Designing a minibinder against a YbjN domain-containing protein

The target is a YbjN domain-containing protein from a Hyphomonadaceae bacterium: MKWSQIVGLAFLSSVFFCQAANAANAKATDPNSFVAALQAKGYVANIDSDAQADPMIITASGGLTVSIIFNGCERRSNCTYVKFVVSLKCDGVETECKAAIGNWQKEENFAGAVYLEEHKSLAMYHYMVTGVEGVSPDAVIGTIEYLMSDLRALESNIIALKPRR

We start from this minibinder: SKMTPEEKREQLEAILANSNGDLEDFAEDFRVKLQVYLGSKAVEVFDELYEEHKEEYENASEEELLKQFEELFEYLEEKIQ

In silico complex, binder last:
């Protein structure tokens, strides 16, 4: 290939690919669009490859795993909405976790919270419908940021409820 | 995944402020943070290290305490994950 052709392709490639990170909306019908949106914003993103389950994306924020669980699916595909989930471990502080969740559920918050007895953990969650048009990468990241802000608030409530010796 | 150093420092500063200079209150609040982020194994390791270094912590400045606990948090993240 001649140098003149390489120069032309490289210029086009460099400009186009450098800007493509902001091009695509995330759609529940296409889990890879969520991976692309997360990666474009500097997040790790992996799809759970278990063919026996609905799609799930694993990402991370604030030292915790954040799961994006696909819902409203037709035979484990063509999903219509997602649930963002982050968890805290509650073994050793189960009473405090349950009390903090009870208080949390009495207020209007961005994220819901539930206690999971079988895992001795809590989960915070937020649902998102993407529609035909999907949602921007900024909306995906903003949802994670609000979820993590609420997690920090719930954690602070747990700490405050723990009796000091 | 790990907290950034800045996130760790910010959270430790908040815990220290709420402890009003009481080392045991600081350690109790830190223990809860370890519990909910890393689980009971991290707390067990912390309890051993805390008892081993308690006299050092009692004599540490606030800055040295924050630096040592930030390093300890990072160590526990690596060990447990």

Every structure and every effect on binding here is computed rather than measured, and reflects how a structure prediction model rates the interface.

1. We begin with N18M, in the binder's first helix, where Asn18 just grazes the target's Arg164. Judged against the starting design, N18M is predicted to confer diminished binding. Met18 only brushes target Ile159, while binder Asp25 trades its salt bridge with Arg164 for a backbone hydrogen bond. That trade may be the cost, and the starting sequence remains our working design.

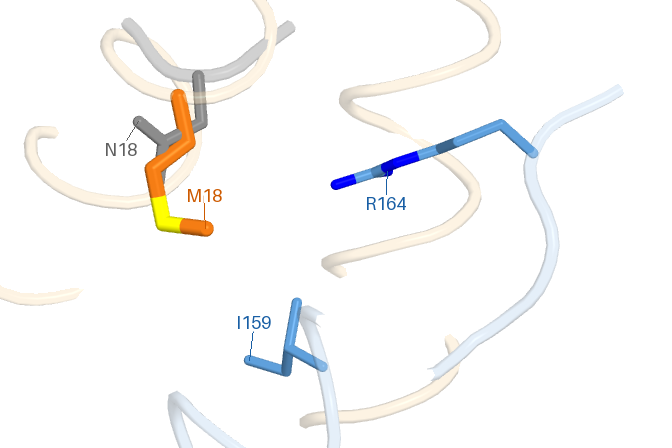
N18M is shown near target Ile159 and Arg164, with the old side chain gray, the new one orange and the target's residues blue. Here and below, any dashes link polar atoms that lie close in one sampled model; the text follows the consensus of the predictions, so the two can differ.

2. Next is Y37R, in the second helix. Tyr37 rests against the target's Leu64, Leu88 and Glu155, and hydrogen-bonds to that glutamate. After Y37R, the predicted affinity is much higher. Arg37 forms a salt bridge with Glu155 and a hydrogen bond to the backbone of target Gly62, and binder Lys33 now settles against target Glu155 and Ile159. A long, positive side chain probably suits this spot because it can satisfy both an acid and a backbone carbonyl. We carry Y37R forward.

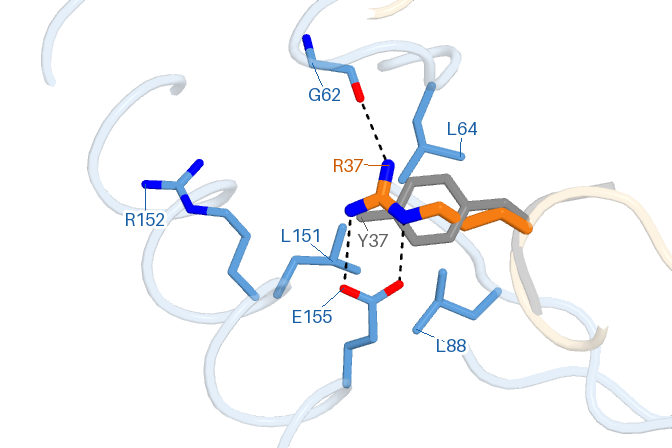
Y37R is shown among target Gly62, Leu64, Leu88, Leu151, Arg152 and Glu155.

3. Now take D29E+V36A, both in the second helix. Asp29 lies against target Ile159 and pairs with target Arg164; Val36 contacts the target's Leu88 and Glu155 and shares a backbone hydrogen bond with its Lys89. As a variant of the working design, D29E+V36A is predicted to be a far weaker binder. No reliable bound arrangement emerges, so we have no new contacts to read. Lost hydrophobic bulk or a displaced acid could each be responsible.

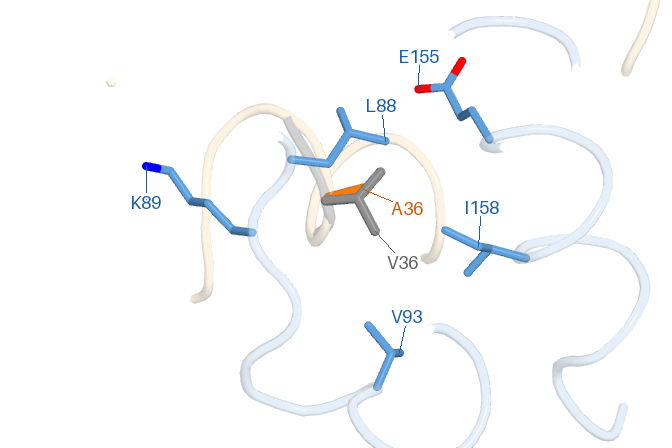
V36A is overlaid on the earlier design's pose, beside target Leu88, Lys89, Val93, Glu155 and Ile158.

4. E24D+E28K+Q35I stays on the same helix. Glu24 has no consistent partner, Glu28 makes a salt bridge with target Arg165, and Gln35 touches target Val93 and hydrogen-bonds to the backbone of target Asp91. The computed verdict is greatly reduced binding. Asp24 remains unengaged, Lys28 shifts to target Arg164, and Ile35 keeps only Val93. Elsewhere, binder Asp25 loses its salt bridge, Ser40 its hydrogen bond and Lys33 some packing. A lysine beside two target arginines is a plausible culprit, though we cannot separate the mutations.

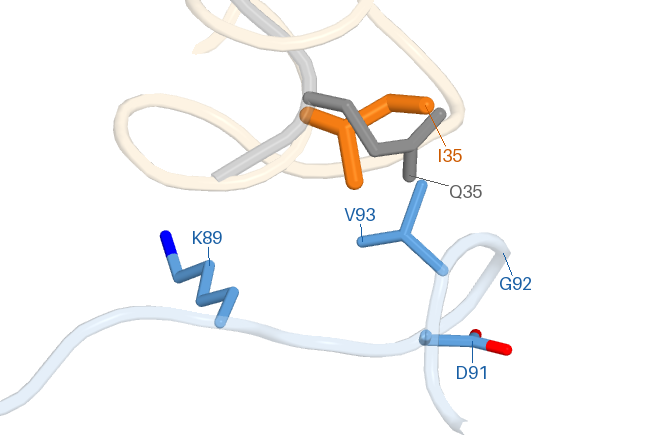
Q35I is shown with target Lys89, Asp91, Gly92 and Val93.

5. Q35I returns in Q35I+V36L. Again, Gln35 meets target Asp91 and Val93, and Val36 sits against target Leu88 and Glu155. The modelled interaction between the target and this mutant benefits. Ile35 retains Val93 but gives up the hydrogen bond, while Leu36 keeps valine's contacts and also reaches target Ile158. Fuller packing of this hydrophobic patch is the likely reason, although V36L is not tested alone. Both mutations join the working design.

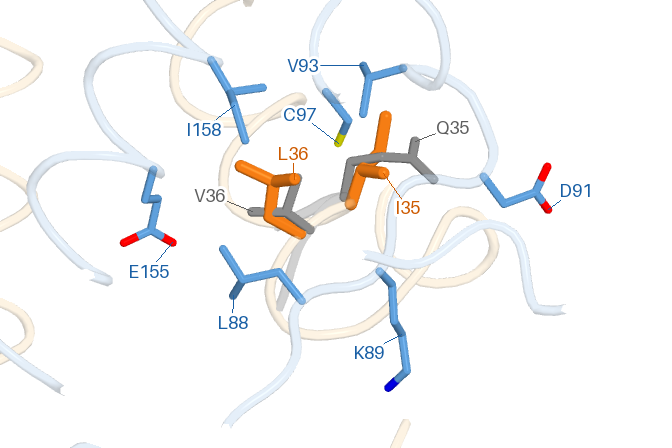
Q35I+V36L is shown with target Leu88, Lys89, Asp91, Val93, Cys97, Glu155 and Ile158.

6. V32T puts a hydroxyl into the second helix, where Val32 leans on the target's Ile159 and Lys162. This mutant is expected to bind about equally well. Thr32 holds on to Ile159, and Lys162 finds a salt bridge with binder Glu28 instead. The site seems to tolerate a polar residue of similar shape. We keep valine.

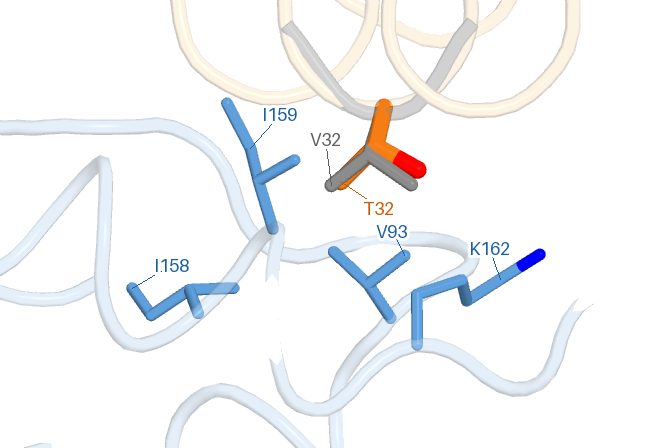
V32T is shown beside target Val93, Ile158, Ile159 and Lys162.

7. Consider N18M+S40A. Asn18 now has a backbone hydrogen bond with target Arg164, and Ser40, in the third helix, only skims target Asp91 in this model. Judged against the working design, the pair confers no change in predicted binding. Met18 preserves the backbone bond and lies against target Ile159 and Ala160, while Ala40 stays marginal. The added packing brings no evident gain, and neither mutation is kept.

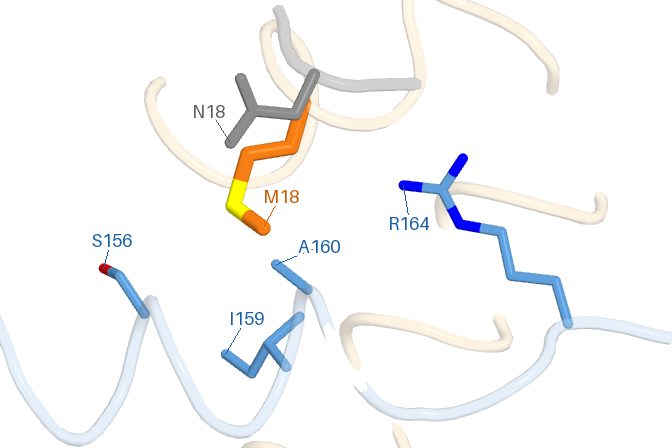
N18M is shown with target Ser156, Ile159, Ala160 and Arg164.

8. Q11E+I15L+E28D spans the first two helices. Gln11 lightly touches target Arg152 and Glu155, Ile15 has no regular contact, and Glu28 now only brushes target Lys162, Pro163 and Arg164. After these mutations, the computed affinity is higher. Asp28 tucks against Arg164 and hydrogen-bonds to the backbone of target Arg165, Leu15 just reaches target Ile159, and Glu11 sits near the like-charged Glu155. The shorter acid may fit the target's basic tail better, but the credit belongs to the set, and we adopt all three.

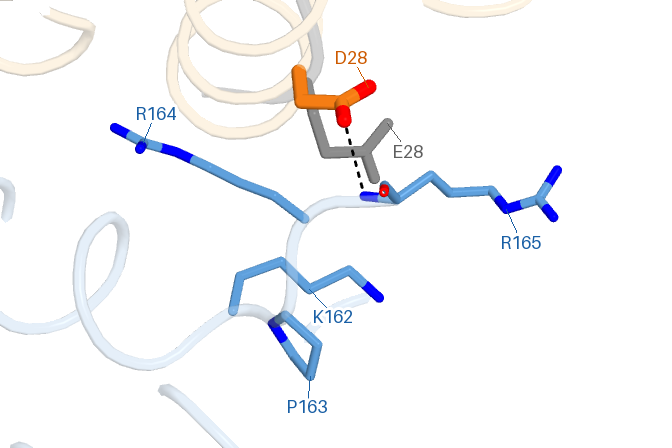
E28D is shown with target Lys162, Pro163, Arg164 and Arg165.

9. With L36E, we change the residue that nestles among target Leu88, Glu155 and Ile158. As a variant of the working design, L36E is a much weaker binder in the prediction. The binder docks differently, leaving Glu36 in faint contact with target Arg152. Presumably an acid is too costly to bury among hydrophobic side chains and next to another acid.

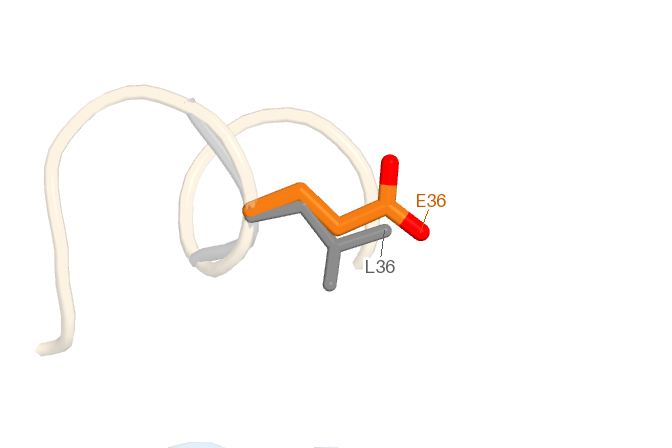
L36E is shown with the old binder laid onto the new pose, and no target residue near enough to draw.

10. One position back is I35T, where Ile35 presses on target Val93. The predicted verdict is unchanged binding. Thr35 makes only glancing contact with target Lys89, Asp91 and Val93, which suggests that close packing here contributes little. Isoleucine stays.

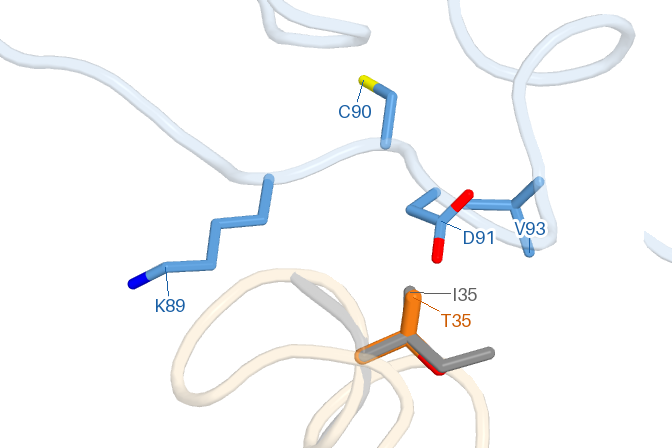
I35T is shown beside target Lys89, Cys90, Asp91 and Val93.

11. S1Y takes us to the binder's N-terminal loop, where Ser1 grazes target Ala60, Gly63 and Leu64. The modelled interaction with the target is unaffected. Tyr1 does lie against target Val44, Ala60 and Gly63, but ordering a flexible chain end may cost as much as those contacts return. We leave serine in place.

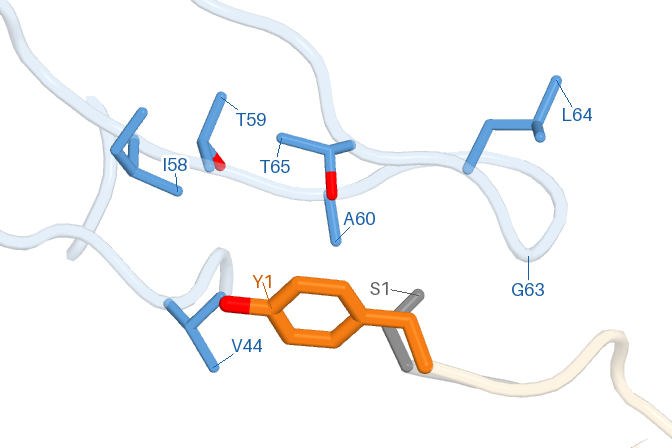
S1Y is shown with target Val44, Ile58, Thr59, Ala60, Gly63, Leu64 and Thr65.

12. Now for D29N+K33E+S40A. Asp29 and Lys33 form salt bridges with target Arg164 and Glu155 respectively, and both touch target Ile159; Ser40 hydrogen-bonds to target Asp91. This mutant is expected to bind worse. Asn29 keeps Ile159 but bonds to target Lys162 instead of Arg164, Glu33 faces the like charge of Glu155, and Ala40 cannot make serine's bond. Binder Asp28 also loses its bond to target Arg165. The broken charge pairs probably outweigh some new packing nearby.

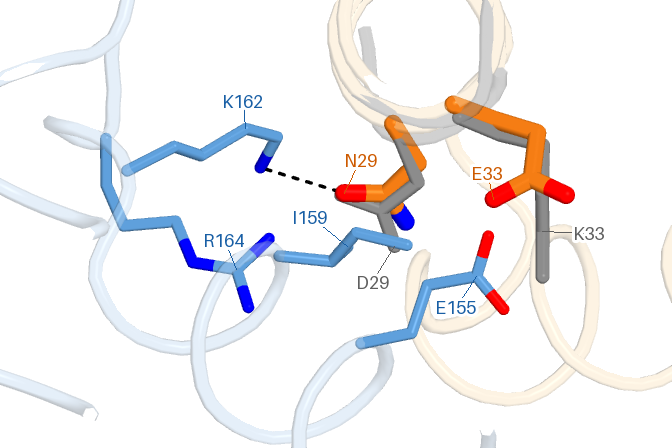
D29N+K33E is shown with target Glu155, Ile159, Lys162 and Arg164.

13. In N18Y+D29R+L38D, the original Asn18 and Asp29 both engage target Arg164, while Leu38, late in the second helix, skims target Lys89. Judged against the working design, this combination confers sharply diminished binding in the model. The binder cannot be placed with confidence. Repulsion between Arg29 and the target's basic tail is a reasonable guess, but either companion mutation could contribute.

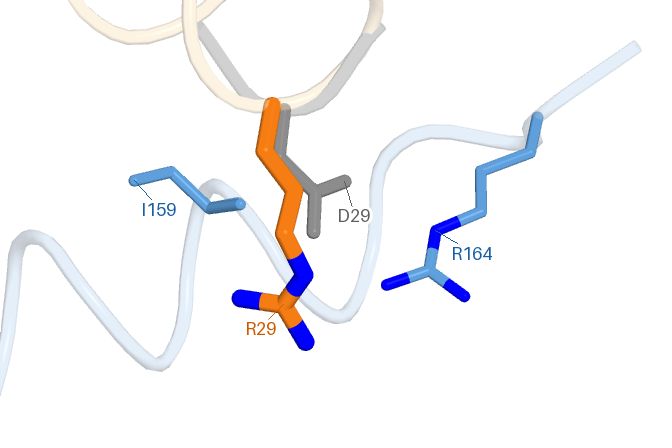
D29R is overlaid on the earlier design's pose, near target Ile159 and Arg164.

14. G39M sits in the loop between the second and third helices, where Gly39 has only slight contact with target Lys89. After G39M, the predicted affinity is far lower. There is no dependable docking, so contacts cannot explain this. Glycine may allow a turn, or a close approach to the target, that methionine cannot.

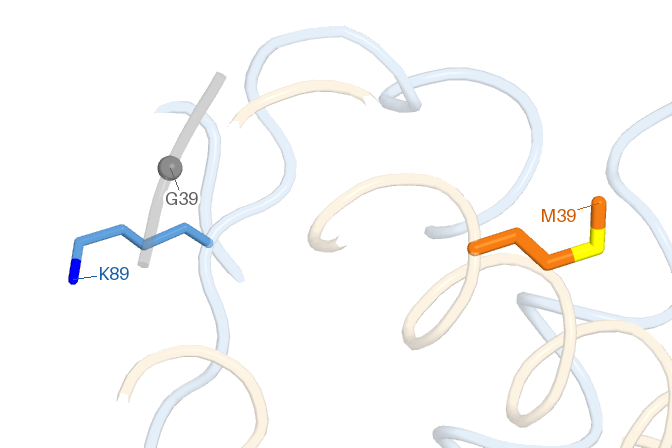
G39M is overlaid on the earlier design's pose, next to target Lys89.

15. V32A revisits the valine that rests on target Ile159 and Lys162. As a variant of the working design, V32A is predicted to be an equally effective binder. Ala32 keeps both contacts, and binder Leu36 now also reaches Ile159, perhaps making up for the lost bulk. The working design retains valine.

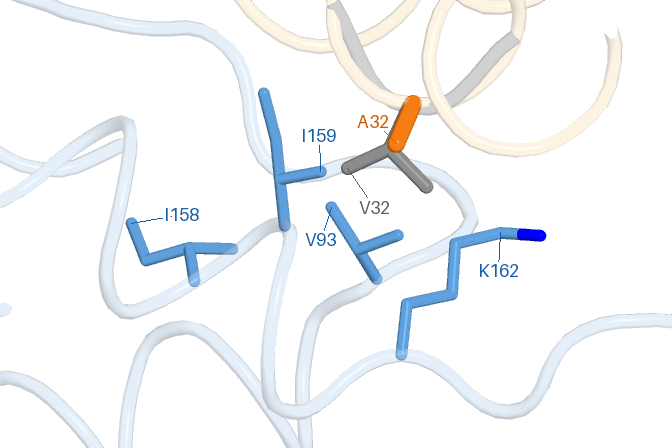
V32A is shown with target Val93, Ile158, Ile159 and Lys162.

16. E11R reverses a charge in the first helix, where Glu11 lies close to target Glu155. The computed verdict is reduced binding. Arg11 ends up against target Arg152, another like charge. Binder Met3 gains contact with target Gly62, but binder Lys33 slips off target Ile159. The longer side chain seems to exchange one repulsion for a costlier one, so Glu11 stays.

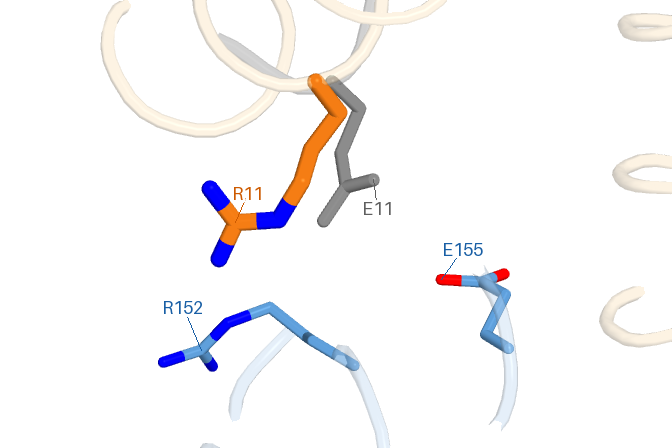
E11R is shown with target Arg152 and Glu155.

The best design carries Q11E+I15L+E28D+Q35I+V36L+Y37R. Its interface is confidently modelled, and it is predicted to bind far better than the start. Here is its sequence: SKMTPEEKREELEALLANSNGDLEDFADDFRVKLILRLGSKAVEVFDELYEEHKEEYENASEEELLKQFEELFEYLEEKIQ

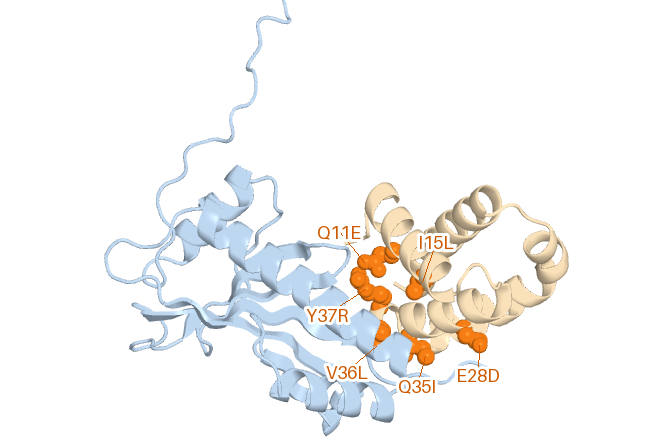
The whole final complex is shown with the target pale blue, the binder pale orange and the side chains that differ from the start as orange spheres.

So what does this target want? The predictions favor an interface carried by the binder's second helix. The clearest preference is for arginine at 37, which joins Lys33 in pairing with target Glu155. Beside it, they favor a hydrophobic residue such as leucine at 36, against target Leu88 and Ile158. Aspartates at 25, 28 and 29 suit the basic tail around target Arg164, though that reading rests on contacts and combined mutations.

Binder positions 32 and 35 look more forgiving: both accept threonine, and 32 also accepts alanine. Extra packing from positions 1 and 18 earns no predicted gain. The predictions argue against an acid at 36, arginine at 11 and a bulky replacement for Gly39, and, less directly, against giving up the native charges at 29 and 33 or placing a positive one at 28.